Biochemist: The target is the carrier domain of NorC, a spectinabilin polyketide synthase protein from Streptomyces orinoci: LPESERERAVLHTVCEQAAVVLNLTSAADLDTGKAFTDLGFVSMTAMELRNRLATATGIRLTPTAAFDHPTPEKLAAHLLSRL

The starting binder is an antibody Fv: VH: EVQLVESGGGLVQPGGSLRLSCAASGFKLKNYFMNWVRQAPGKGLEWVGEIFTSLRNYTTHYAESVKGRFTISRDDSKNSLYLQMNSLKTEDTAVYYCARVVWNQAGNDPTAPDLDPWGQGTTVTVSS VL: DIVMTQTPLSLSVTPGQPASISCKSSQSLVDEDGGQNLNWVLQKPGQSPQRLIYEASNRASGVPDRFSGSGSGTDFTLKISRVEAEDVGVYYCMQYLDGITFGQGTKLEIK

Where do they meet?

Structural biologist: The Fv covers target helices around V10–E16 and R50–T57, plus the G58–P63 loop. VH supplies most contacts, while VL aspartates pair with target R60. Numbering is sequential along each chain. All structures and binding effects here are computed rather than measured.

Biochemist: In the first trial, does VH K30S + VH N57S + VL N58T make the binder stickier?

Structural biologist: No, it is predicted to be less sticky. Serine at VH 30 loses the salt bridge to target E16, and VH L55 loses its backbone hydrogen bond to target R6. VH 57 gives up only faint contacts, and VL 58 has no steady ones. The start remains the parent sequence.

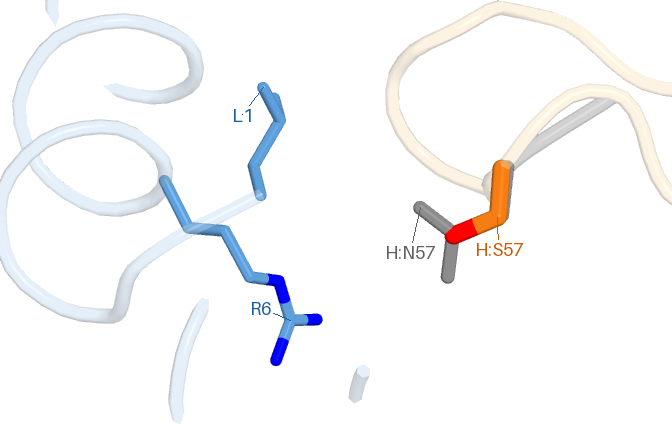
VH N57S is shown near target L1 and R6, with the old side chain gray, the new one orange and target residues blue. In every panel, a dashed line is a polar contact in that particular model; only those that persist from model to model count as bonds in the text.

Biochemist: Is VH R56L + VH N108R + VL G35A better, worse or the same as the parent sequence?

Structural biologist: Worse, by prediction. Leucine at VH 56 still lies against target T57 and L83, but cannot make arginine's hydrogen bond to the T57 backbone. VH 108 also shifts from target P63 to M47, and VL 35 stops brushing target R60, so the cost may be shared.

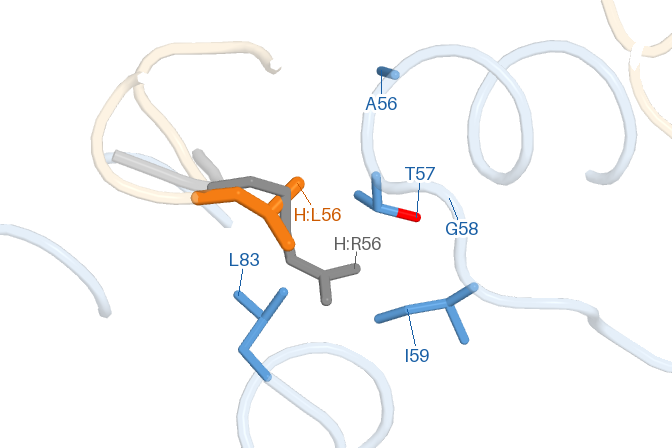
VH R56L is shown with target T57, I59 and L83.

Biochemist: Would VH N104E + VH T111A + VL G35T tighten or loosen the grip?

Structural biologist: Tighten it, in the model, and this becomes the parent sequence. Threonine gives VL 35 a side chain to rest against target R60, which VH W103 now meets too. That may outweigh losing VH 111's backbone hydrogen bond and VL D33's packing at the same arginine. VH E104 only grazes target N51, and no replacement can be credited alone.

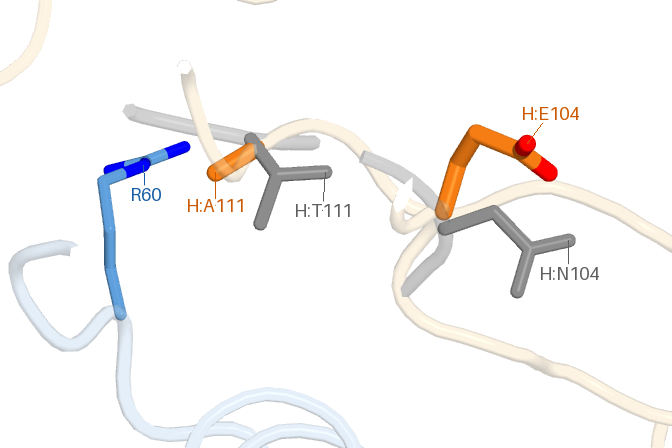
VH T111A + VH N104E is shown with target R60.

Biochemist: Does VH F33N + VH N57L + VH E104K make it a weaker binder?

Structural biologist: Yes, predicted binding is weaker. The VH F33 ring covers target T57 and G58, whereas the small, polar asparagine hardly reaches G58. VH R56 also stops packing against target T57, and VH 104 leaves target N51. New contact between VH L57 and target L1 apparently does not compensate.

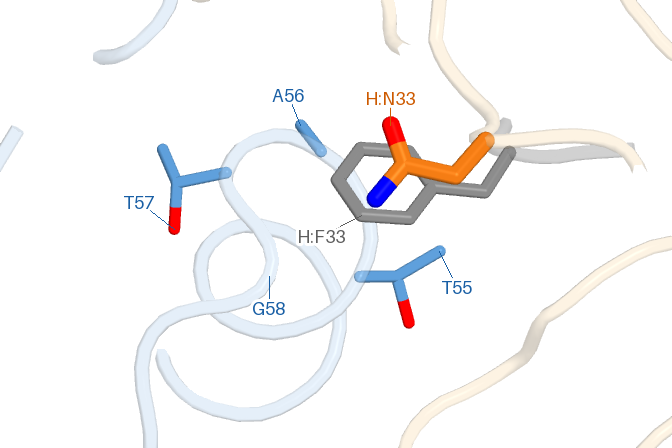
VH F33N is shown beside target T55 through G58.

Biochemist: How would you classify binding with VH T53N: increased, decreased or unchanged?

Structural biologist: Increased, as computed, so it joins the parent sequence. Both residues hydrogen-bond to the target A56 backbone, and asparagine actually packs less there. Elsewhere, VH K28 gains a salt bridge to target E16, while VH R56 loses packing against target T57. The benefit may be indirect, since the local contacts don't explain it.

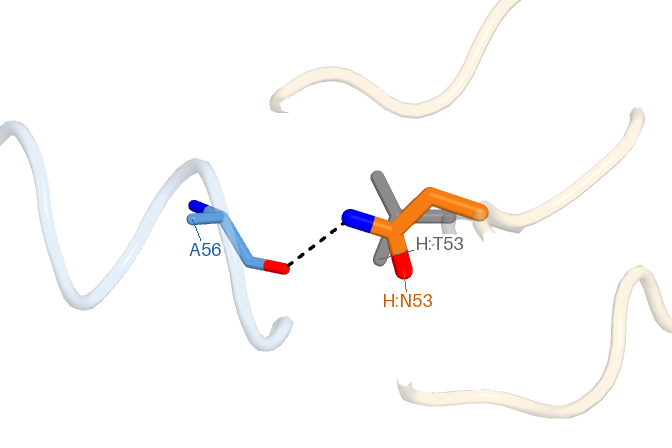
VH T53N is shown with target A56.

Biochemist: Does VH D114S make the binder stickier?

Structural biologist: No, it is modelled as about equally sticky. Neither residue has a lasting contact with the target, and the parent sequence keeps aspartate.

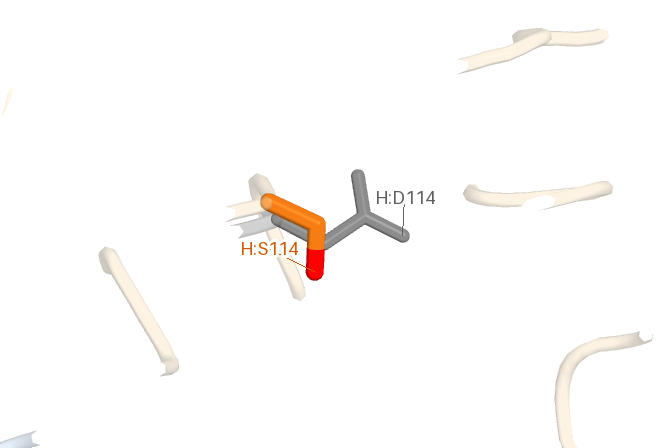
VH D114S is shown with no target residue near enough to draw.

Biochemist: Is VH R56N + VH N108L + VL D33S better, worse or the same?

Structural biologist: Far worse, the prediction says. Asparagine at VH 56 keeps the hydrogen bond to the target T57 backbone but no longer reaches L83. VH 108 and VL 33 stay marginal, though serine removes a negative charge near target R60, against which VL D31 now packs. These modest changes don't fully explain so large a drop.

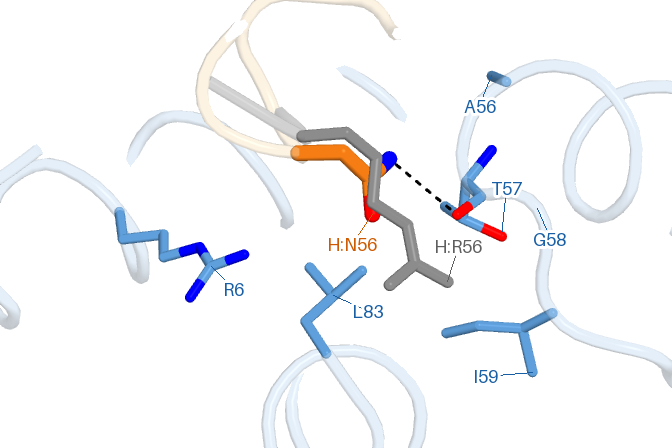
VH R56N is shown with target R6, T57 and L83.

Biochemist: Would VH Y32E tighten or loosen the grip?

Structural biologist: It is expected to loosen it greatly. Tyrosine lies against target T55, which glutamate only skims, and the salt bridge from VH K28 to target E16 disappears. A broad ring probably suits this helix surface better than a charged group that prefers water.

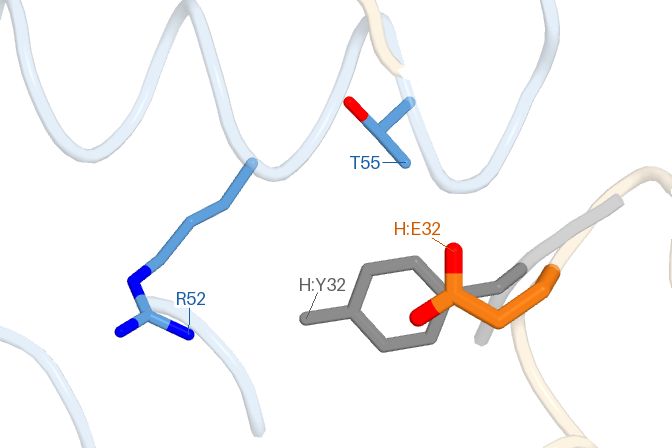
VH Y32E is shown with target R52 and T55.

Biochemist: Does VH N53R + VH W103Q + VH Q105W make it a weaker binder?

Structural biologist: Yes, far weaker by prediction. In the parent sequence, VH W103 spans target A54, T55, G58 and R60, while VH N53 and Q105 hydrogen-bond to target A56 and R50. The variant cannot be placed reliably, so its contacts are unknown. Losing tryptophan's broad surface is one plausible cause.

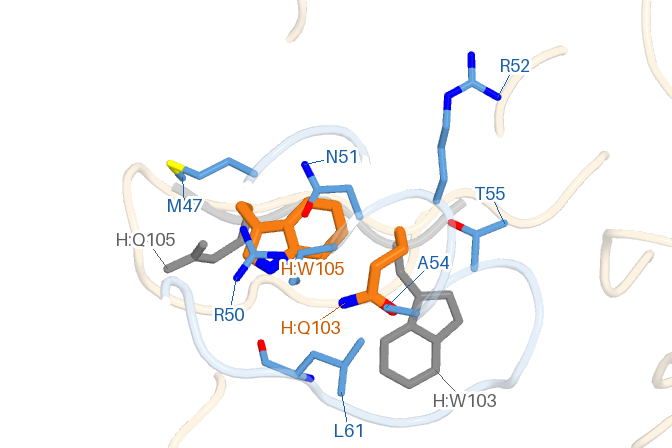
VH W103Q + VH Q105W is laid onto the parent sequence's pose, near target R50, A54 and T55.

Biochemist: Is binding increased, decreased or unchanged with VH N53S + VH R56Y + VL D31Y?

Structural biologist: Sharply decreased, in the model. VH 53 loses its hydrogen bond to target A56, and VL 31 trades its salt bridge to target R60 for packing. R60 gains a hydrogen bond from VL T35 but loses one that the VH A111 backbone makes in the current parent sequence. Tyrosine preserves VH 56's contacts, although neighbouring L55 leaves target T13. Aromatic bulk seems a poor substitute for the lost polar pairings.

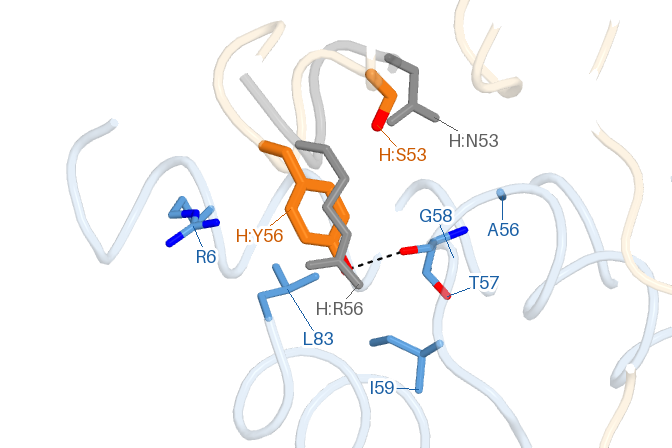
VH R56Y + VH N53S is shown with target A56, T57 and L83.

Biochemist: Does VH F33N + VH W103V + VH A112F make the binder stickier?

Structural biologist: No, much less sticky, as computed. Valine at VH 103 keeps the backbone hydrogen bond to target T55 and meets N51 and A54, but no longer covers T55, G58 or R60. VH 33 loses its packing too, and VH F112 finds no steady partner. Polar links to target E16 and R60 also go. Removing both rings around target G58 is the likely problem.

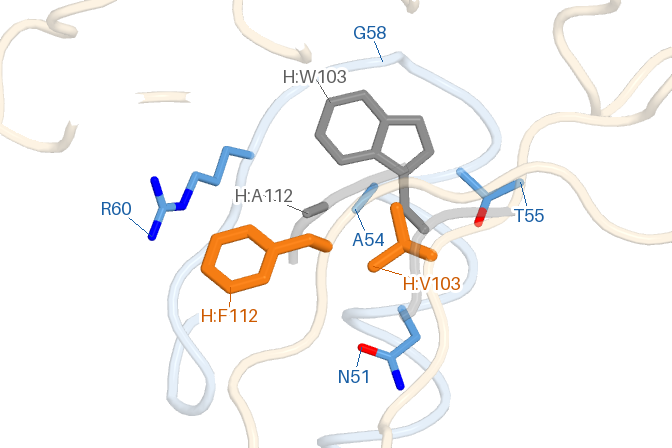
VH W103V + VH A112F is shown with target A54, T55, G58 and R60.

Biochemist: Is VH L55F + VH R56S + VL D31G better, worse or the same?

Structural biologist: It is predicted to be far worse. Phenylalanine at VH 55 moves from target A9 and T13 toward T57, I59 and L83. Serine at VH 56 loses both the hydrogen bond to target T57 and the L83 contact, while glycine at VL 31 removes the salt bridge to target R60. Any of these could contribute.

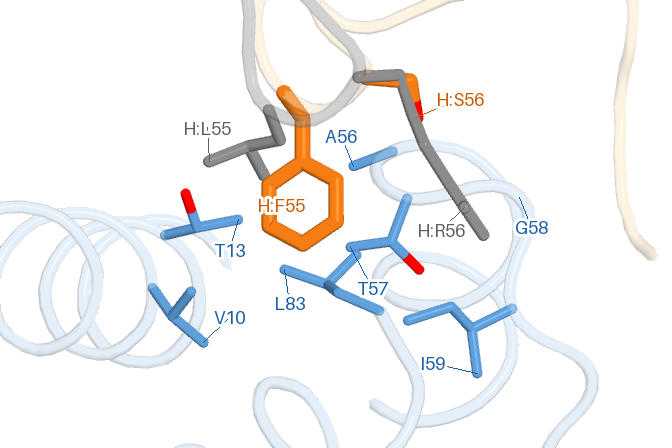
VH L55F + VH R56S is shown with target V10, T13, T57 and L83.

Biochemist: Would VH K30R + VH F33Y + VL D33E tighten or loosen the grip?

Structural biologist: Loosen it, according to the model. VH 30 retains its salt bridge to target E16, and VL 33 stays peripheral. Tyrosine at VH 33 still covers target G58 but exchanges T57 packing for a hydrogen bond to its backbone. That may be a poor trade, though this trial doesn't isolate it.

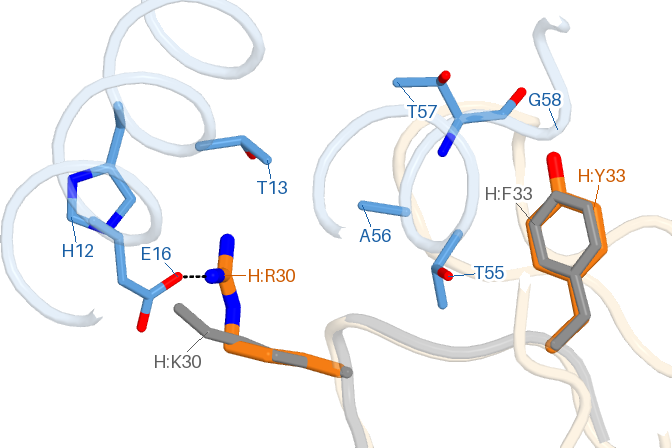
VH F33Y + VH K30R is shown with target E16, T57 and G58.

Biochemist: Does VH F33I make it a weaker binder?

Structural biologist: Yes, predicted binding is much weaker. Isoleucine only grazes target T55, T57 and G58, so hydrophobicity alone seems insufficient. Glycine leaves its backbone exposed, and a flat ring probably fits over it better than a branched side chain.

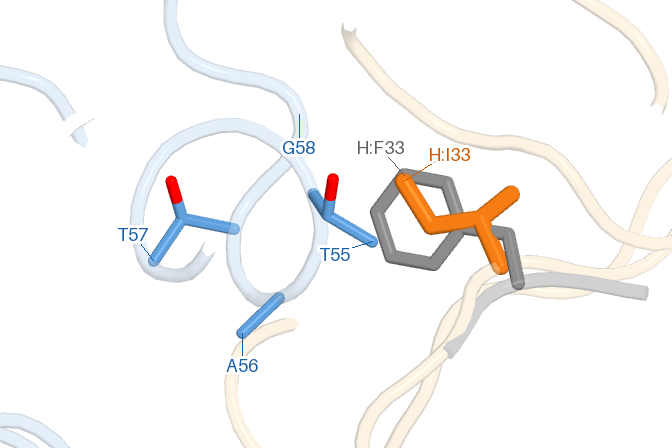
VH F33I is shown beside target T55 through G58.

Biochemist: How would you classify binding with VH N31D + VH D109G + VH P110L?

Structural biologist: Increased, by prediction, making this the parent sequence. VH D31 hydrogen-bonds to target Q17, despite the like charge of nearby E16. The VH G109 backbone bonds to target R50, and VH L110 rests against target T62. VH A111 also pairs backbone to backbone with target L61, and VH W103 reaches target I59. Adding glycine and removing proline may let the loop settle closer, but the contributions aren't separated.

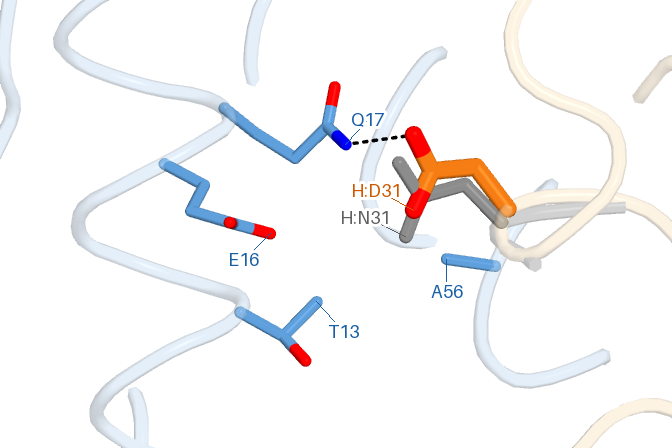
VH N31D is shown with target T13, E16 and Q17.

Biochemist: Does VH L55Y + VH R56Y + VL T35Y make the binder stickier?

Structural biologist: No, it is modelled as far less sticky. VH Y55 adds hydrogen bonds to target R6, A9 and T13, VH Y56 still holds target T57 and L83, and VL Y35 stays against target R60. VH W103 loses target I59, but the contacts don't readily account for so steep a fall.

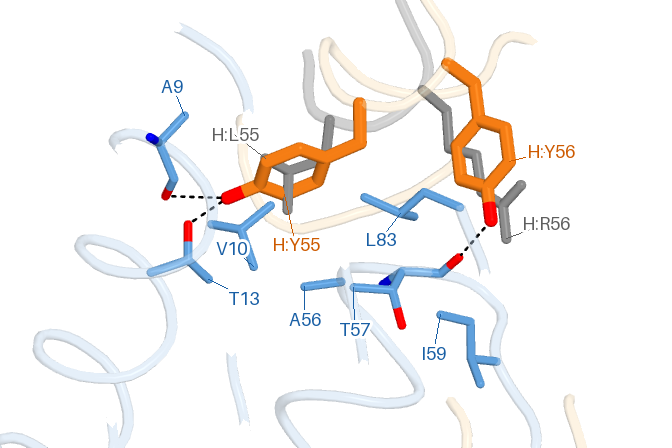
VH L55Y + VH R56Y is shown with target A9, T13, T57 and L83.

Biochemist: Is VH N53V better, worse or the same?

Structural biologist: Far worse in predicted binding. Valine's side chain cannot hydrogen-bond to the target A56 backbone, and VH W103 again loses target I59. Both threonine and asparagine make that bond, which suggests this position needs a well-placed donor.

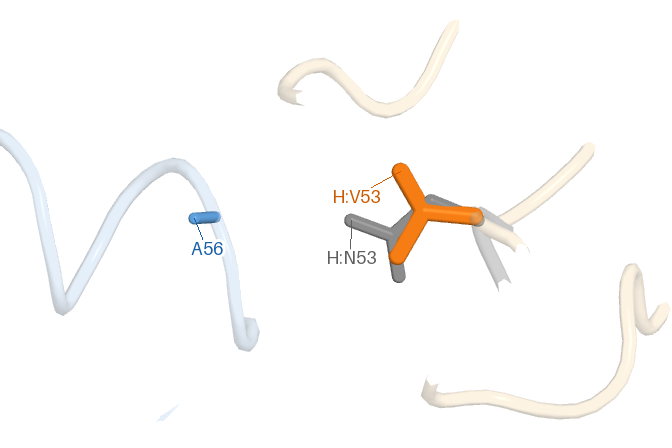
VH N53V is shown with target A56.

Biochemist: Which design comes out best overall?

Structural biologist: The one carrying VH N31D + T53N + N104E + D109G + P110L + T111A and VL G35T. It has a confidently modelled interface and is predicted to bind far better than the start.

Its sequence is: VH: EVQLVESGGGLVQPGGSLRLSCAASGFKLKDYFMNWVRQAPGKGLEWVGEIFNSLRNYTTHYAESVKGRFTISRDDSKNSLYLQMNSLKTEDTAVYYCARVVWEQAGNGLAAPDLDPWGQGTTVTVSS VL: DIVMTQTPLSLSVTPGQPASISCKSSQSLVDEDGTQNLNWVLQKPGQSPQRLIYEASNRASGVPDRFSGSGSGTDFTLKISRVEAEDVGVYYCMQYLDGITFGQGTKLEIK

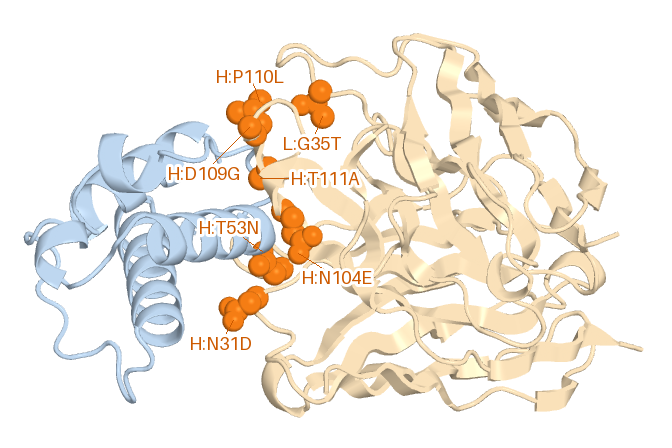
The final complex is shown with the target pale blue, the binder pale orange and side chains that differ from the start as orange spheres.

Biochemist: So what does this target want from a binder?

Structural biologist: The predictions favor aromatic rings at VH Y32, F33 and W103 over target A54–R60, and asparagine at VH 53 bonding to the target A56 backbone. Single replacements support VH 32, 33 and 53 most directly.

Combined trials favor leucine at VH 55 against target A9, V10 and T13, and arginine at VH 56 reaching target T57 and L83. They also favor complementary charges, with VH K30 facing target E16 and VL D31 facing target R60 alongside VL T35. Glycine, leucine and alanine at VH 109–111 appear to suit target R50, T62 and L61.

They argue against removing those rings, putting valine at VH 53, giving up the salt bridges, or placing aromatics at VH 55 and 56, even when extra hydrogen bonds appear.